An arginine flanked by an isoleucine and a phenylalanine marks this site on aconitate hydratase from Bacillales. All three lie on a β-strand, with helices and loops completing the surface that faces the binder, a nanobody. Every structure and outcome here is a computed prediction, and none has been measured.

Target sequence: MIALKDRQLVYEFLILDVAIRSLQHDIEHIQKLKFSSLYEQHLGAILNHLQRDITWRKKQLAGSKIRLIKWVKVNGNFSNAILATAGEDVSIRFSTHALKQNSQILIEKRMVPIE

Starting nanobody: EVQLLESGGGEVQPGGSLRLSCAASGFTFSDSLMSWYRQAPGKQREWVSTIDVFLNTSYAESVKGRFTISRDNAKNTLYLQMSSLRAEDTAVYYCAKEYEFVPRRRRGELNIIYWGQGTLVTVKP

Structure prediction before any mutation:
Amino acid sequence: MIALKDRQLVYEFLILDVAIRSLQHDIEHIQKLKFSSLYEQHLGAILNHLQRDITWRKKQLAGSKIRLIKWVKVNGNFSNAILATAGEDVSIRFSTHALKQNSQILIEKRMVPIE
Amino acid sequence: EVQLLESGGGEVQPGGSLRLSCAASGFTFSDSLMSWYRQAPGKQREWVSTIDVFLNTSYAESVKGRFTISRDNAKNTLYLQMSSLRAEDTAVYYCAKEYEFVPRRRRGELNIIYWGQGTLVTVKP
Repeated sequence: MIALKDRQLVYEFLILDVAIRSLQHDIEHIQKLKFSSLYEQHLGAILNHLQRDITWRKKQLAGSKIRLIKWVKVNGNFSNAILATAGEDVSIRFSTHALKQNSQILIEKRMVPIE
Repeated sequence: EVQLLESGGGEVQPGGSLRLSCAASGFTFSDSLMSWYRQAPGKQREWVSTIDVFLNTSYAESVKGRFTISRDNAKNTLYLQMSSLRAEDTAVYYCAKEYEFVPRRRRGELNIIYWGQGTLVTVKP
């Protein structure tokens, strides 16, 4: 079970994980297309911000013995995050649409620099 | 035992509004991902909207901007506010329990969807 105090932190960590995976994929794709290196630098800076954000959250969750094991795609509409806890492993289901939307919003916030 | 009871269906003119409710019991509602589905006559049941335990919402493209899913965890009730209704929204609407926190040892139950009996929404031409 995931304690109520940790639920928002787990959510933020998981959305950051999805955002980072998506952005890494996009950067790899752009490198293959031989387009502007300036665009790669902007995406790389965003990735660095997200990596700092997720690292802090991983540290806090490790204090509660919570970590991500893996994502499992269920079907076109749903994916599950499998988490290790102090007790039993747990599975949390998300809408694929919500994961895409919220991770994209997180990336877009970093494209408009507000520190 | 999981029980889901939809209500609020009815007949409405195009452009009209309805609010569907789903009373839930027999499970930890606040720990469950909840969805609405619909089935028009002669068609397959299709996904409409989902709300997760973190209150994130998602919608099928055909209803986005017109329908709003919500939940009241104190009342164990799921809602669907439908507005700007169209003839193609005519269907039986089903409340669905998609998931709750399950230890991985109960893997046989991970993909079971529990359905209500449905409530009919008719949008007259």

Numbering runs sequentially along each chain, without an antibody scheme. The arginine is target R93, and the binder's CDR3 lies along the stretch from E88 to that residue. CDR1 and CDR2 cover target F78, F94 and helical residues including R7 and Y11. Each step mutates the parent sequence, meaning the best design so far, and is compared with it.

With R104K/N111Q in CDR3, the modelled interface deteriorates. Binder R104 forms a salt bridge with target D89 in the parent, while N111 only grazes target V74 and R93. The variant cannot be placed reliably, and neither mutation can be singled out.

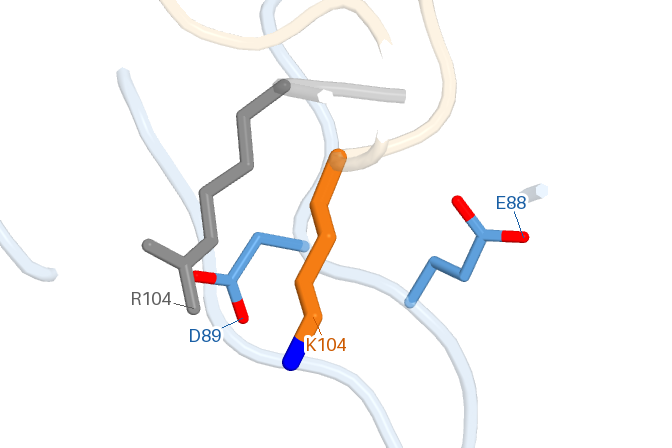
R104K near target E88 and D89, with the old side chain gray, the new one orange and target residues blue. The close-ups each come from a single predicted structure, whose polar contacts are dashed; only those that persist from model to model count as bonds in the text.

F101V/N111V also makes the modelled interface deteriorate, leaving no dependable pose. Binder F101 rests against target V90 and I92, and valine may be too small to cover that hydrophobic patch, though N111V could contribute.

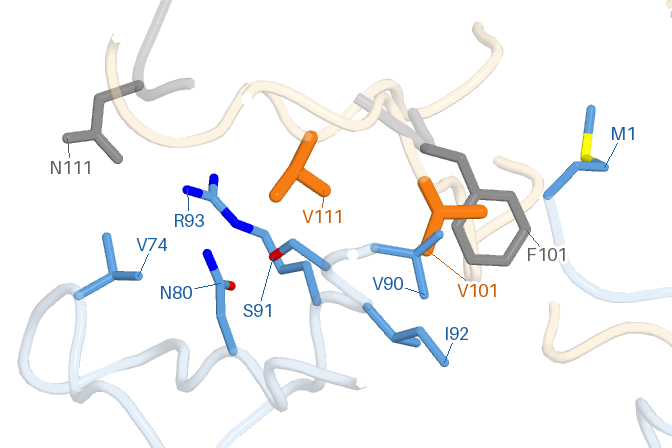
F101V/N111V with target M1, V74, N80 and V90 through R93.

Under F101E/N111Q, the modelled interface deteriorates and the pose is again uncertain. A carboxylate is plausibly a poor partner for target V90 and I92, but its effect is not isolated. The starting design remains the parent sequence.

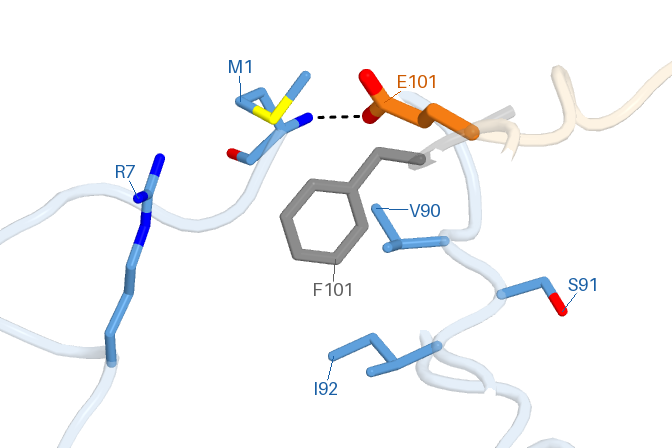
F101E with target M1, R7, V90, S91 and I92.

The next step is E98Q in CDR3, and the modelled interface improves greatly. Glutamate lies against target F78, whereas glutamine only brushes F78 and R93. The larger changes are elsewhere: binder Y99 gives up its packing along target S91 to R93, binder E100 and V102 gain backbone-to-backbone hydrogen bonds with R93 and S91 respectively, and binder L110 settles against S91. Removing a charge beside an aromatic ring may let CDR3 pair with the target strand as in a β-sheet. E98Q is carried forward.

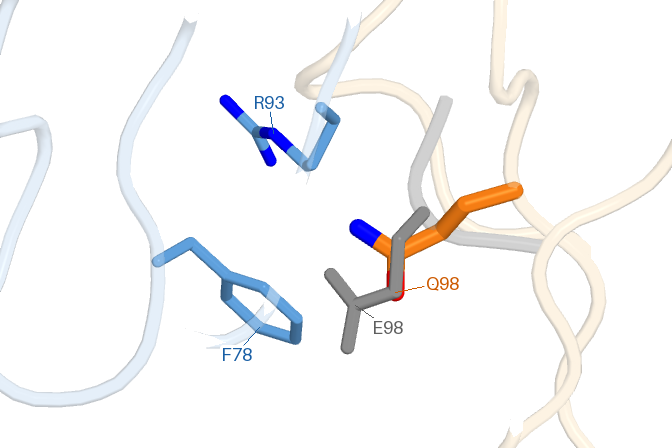
E98Q beside target F78 and R93.

After V53E in CDR2, the modelled interface deteriorates sharply. Binder V53 makes only glancing contact with target R7. Although glutamate could in principle pair with that arginine, no reliable pose emerges, so the contacts leave the loss unexplained.

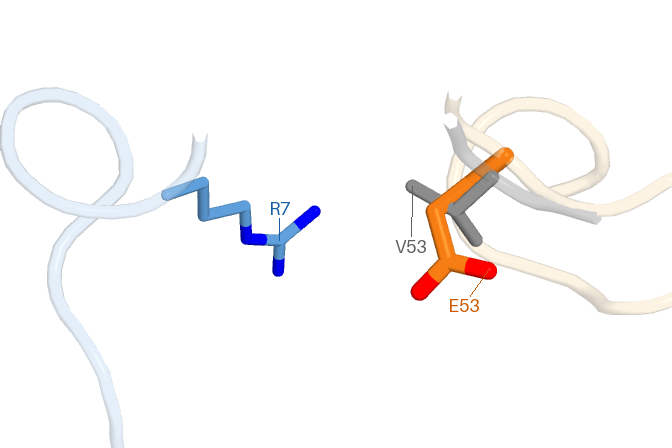
V53E near target R7, with the variant laid onto the earlier design's pose.

Q98E/L110D causes the modelled interface to deteriorate severely, and the binder's placement becomes uncertain. One mutation restores the less favored glutamate. The other puts a charge where binder L110 lies against target S91 and R93. The reversal alone might account for the result.

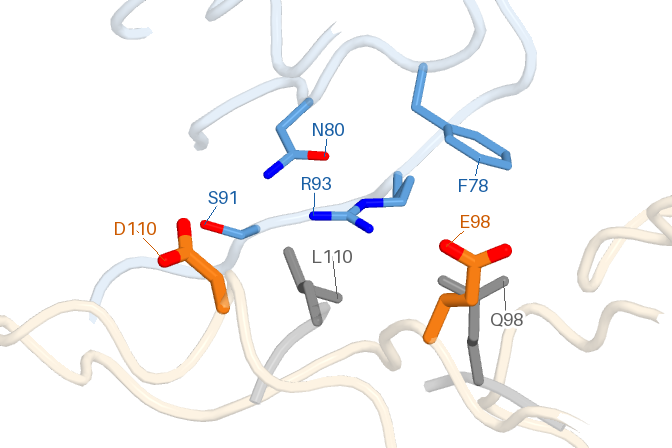
Q98E/L110D among target F78, N80, S91 and R93.

With V102T, the modelled interface deteriorates greatly. This CDR3 position keeps its backbone hydrogen bond to target S91, but binder R104 loses its salt bridge to target D89, and binder L110 its packing against R93. Binder R105 gains contact with target E88, and R104 escapes the like charge of target K70, without making up the difference. Exchanging a methyl for a hydroxyl may shift the surrounding loop.

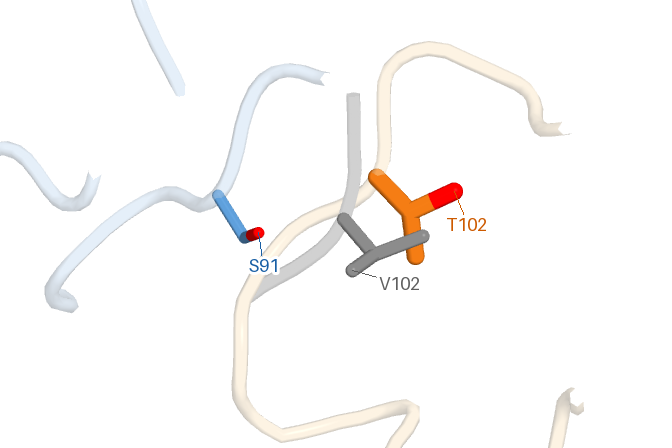
V102T beside target S91.

One position along, P103K makes the modelled interface deteriorate steeply, with no trustworthy pose. The parent's proline sits against target M1 and E88. Its ring restricts the backbone, so a flexible lysine may cost CDR3 a useful shape.

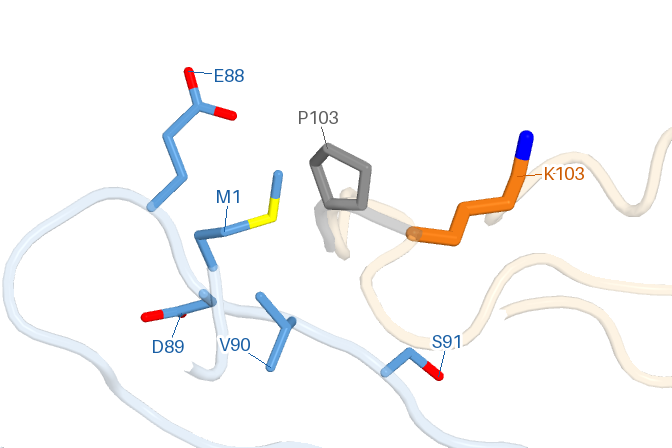
P103K with target M1 and E88 through S91.

For P103L, the modelled interface likewise deteriorates greatly. Leucine meets target S91 instead of M1 and E88, and binder Q98 moves against target F78. Since both a charged and a hydrophobic replacement fare badly, proline's geometry is probably what matters.

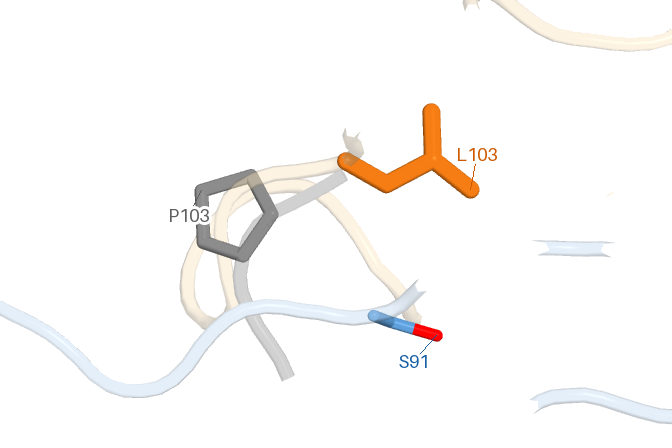
P103L beside target S91, with the old binder laid onto the new pose.

L110V shortens a CDR3 side chain, and the modelled interface deteriorates heavily. Leucine contacts target S91 and R93 and hydrogen-bonds to R93 through its backbone. Valine might disturb that arrangement in this parent, but its pose is too uncertain to show how.

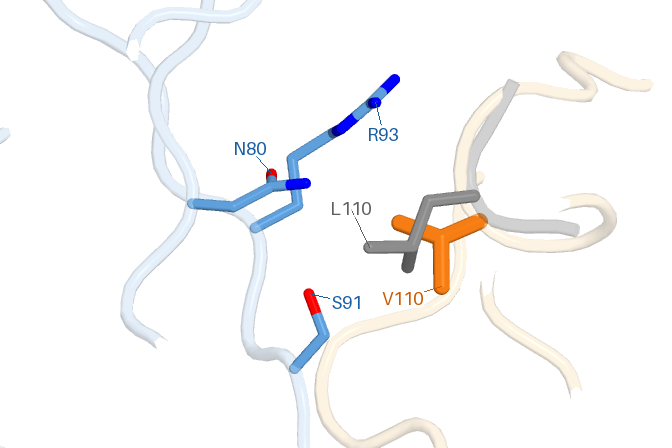
L110V with target N80, S91 and R93.

With F54W in CDR2, the modelled interface improves. Tryptophan keeps phenylalanine's contacts with target R7, Y11 and F94, reaches I92, and adds a hydrogen bond to the backbone of R7. The larger ring and its NH donor appear to suit this meeting point of helix and strand. F54W joins E98Q in the parent sequence.

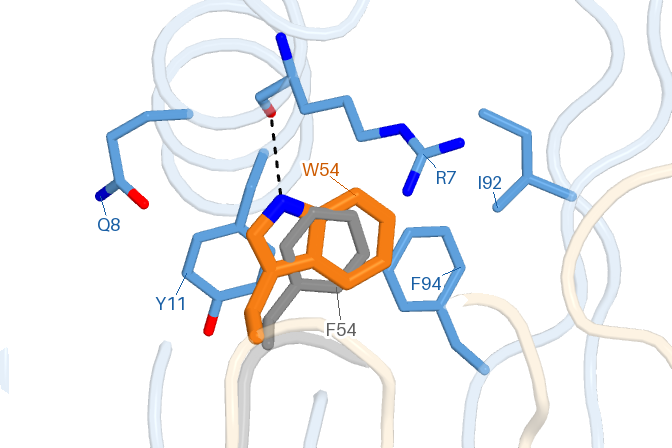
F54W among target R7, Q8, Y11, I92 and F94.

E100Q/L110T follows, and the modelled interface improves again. Binder Q100 retains the backbone pairing with target R93 and adds a hydrogen bond to that residue's backbone, plausibly because an amide can donate where a carboxylate cannot. Binder T110 keeps its backbone bond to R93 but sheds leucine's packing against target N80, S91 and R93, so that packing is dispensable here. Credit belongs to the pair, and both mutations enter the parent sequence.

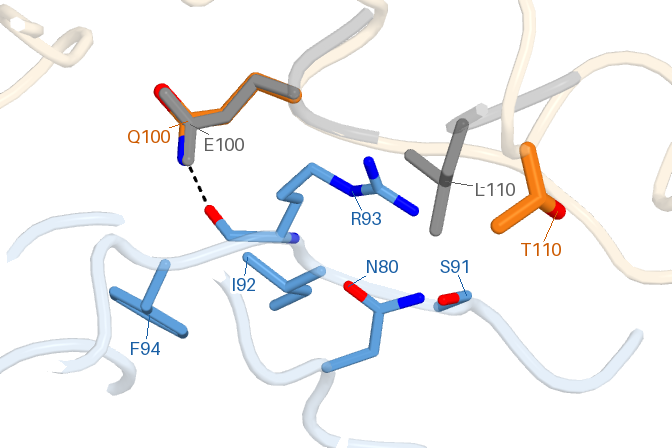
E100Q/L110T with target N80 and S91 through F94.

On making Q100I, the modelled interface deteriorates. The backbone pairing with target R93 survives, but isoleucine trades glutamine's extra hydrogen bond for packing against that residue. A neutral hydrogen-bonding group seems the better match.

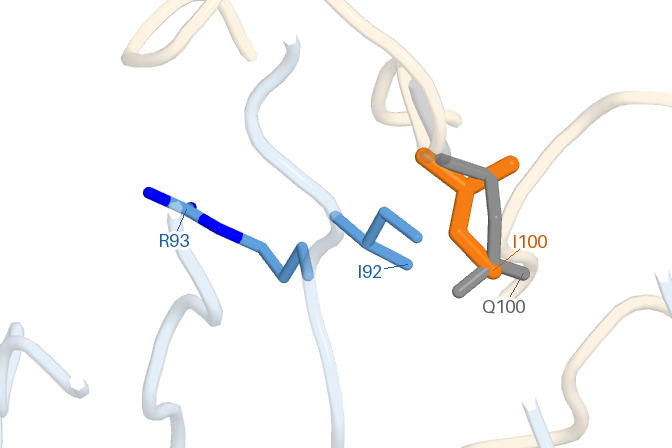
Q100I beside target I92 and R93.

F101L, too, makes the modelled interface deteriorate. Leucine still touches target V90 and I92 but exchanges R7 for M1 and I2, while binder R104 gains a salt bridge to target D89. This single mutation suggests that the aromatic ring matters, perhaps because its flat face suits both the arginine and the hydrophobic patch.

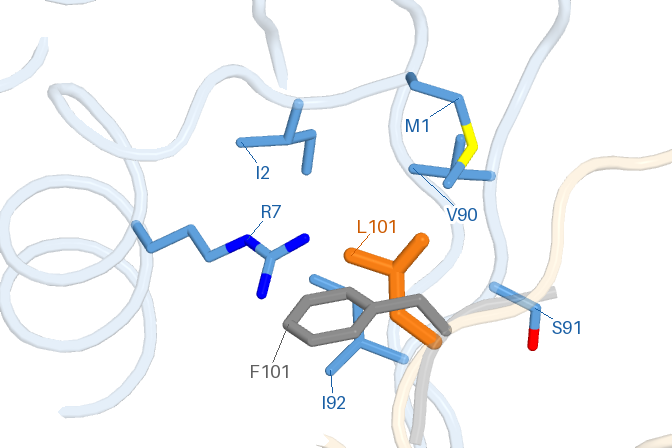
F101L with target M1, I2, R7 and V90 through I92.

R104S leaves the modelled interface essentially unchanged. Serine preserves the packing and backbone pairing with target D89 and adds hydrogen bonds to E88. The positive charge therefore looks unnecessary in this background, although the parent sequence keeps R104.

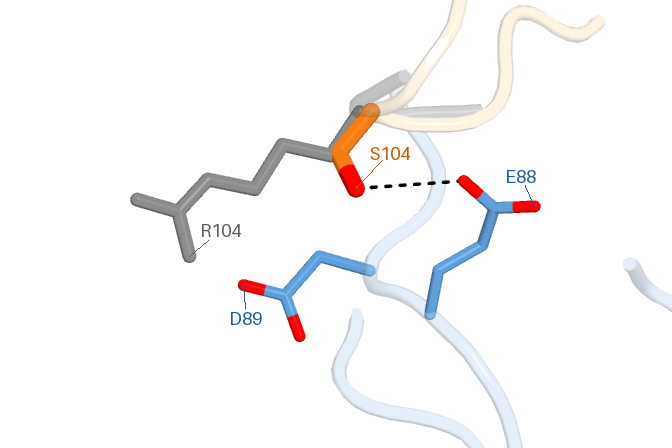
R104S beside target E88 and D89.

With N56Q/F101I, the modelled interface deteriorates. Binder Q56 maintains asparagine's hydrogen bonds to target Y11 and N102, whereas I101 retains target I92 but loses R7 and V90. Nearby, binder R104 gains contact with target I82 and a salt bridge to D89 but approaches the positive K70, and binder R105 loses its backbone bond to target E88. Reduced coverage at position 101 is a likely cause, though N56Q cannot be excluded.

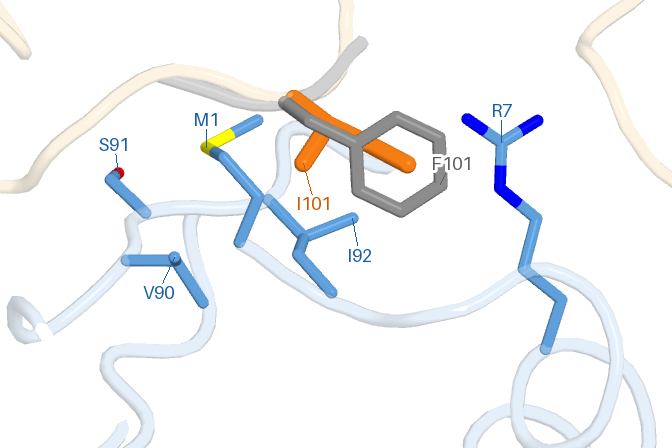
F101I with target M1, R7 and V90 through I92.

S58T/T110D alters CDR2 and CDR3 together, and the modelled interface deteriorates. Binder T58 keeps serine's hydrogen bond to target S95 and its contacts with H97 and A98. Binder D110 holds the backbone bond to target R93 and adds a hydrogen bond to S91. Elsewhere, binder R104 gains a salt bridge to target D89, while W54 loses its packing against target R7. These mixed changes do not clearly explain the result, and neither mutation is kept.

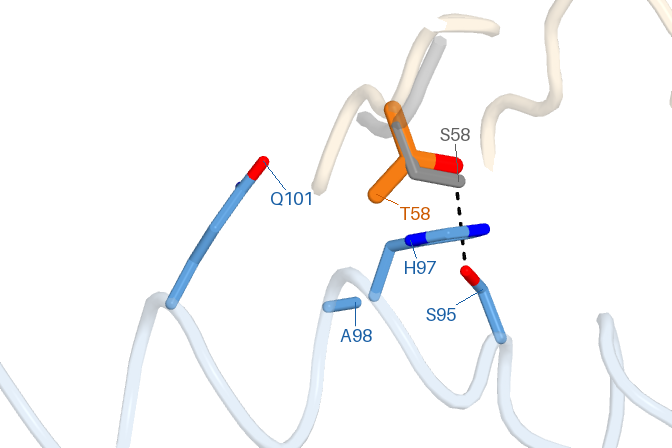
S58T with target S95, H97, A98 and Q101.

The best design overall carries F54W/E98Q/E100Q/L110T, and its confidently modelled interface is greatly improved over the start.

Final nanobody: EVQLLESGGGEVQPGGSLRLSCAASGFTFSDSLMSWYRQAPGKQREWVSTIDVWLNTSYAESVKGRFTISRDNAKNTLYLQMSSLRAEDTAVYYCAKQYQFVPRRRRGETNIIYWGQGTLVTVKP

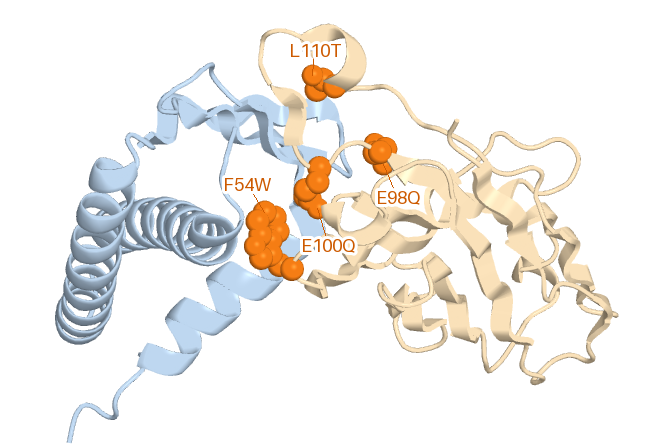
The whole final complex, with the target pale blue, the binder pale orange and side chains that differ from the start as orange spheres.

The predictions favor a binder whose CDR3 pairs backbone to backbone with target R93, S91 and D89 through positions 100, 102 and 104. Around that pairing they favor neutral glutamine at 98, an aromatic ring at 101, valine at 102 and proline at 103. Glutamine at 100 and threonine at 110 are favored as a pair, while 104 accepts arginine or serine. In CDR2, tryptophan at 54 is preferred for spanning target R7, Y11, I92 and F94. Binder D31, N56 and S58 supply polar contacts, and binder L33, W47 and T50 cover target F78, though none of these is varied alone.

The predictions disfavor glutamate at binder positions 53 and 98, isoleucine at 100, a smaller aliphatic residue at 101, and lysine or leucine at 103. They also advise care with seemingly mild changes along the strand, since V102T and L110V each carry a large predicted cost.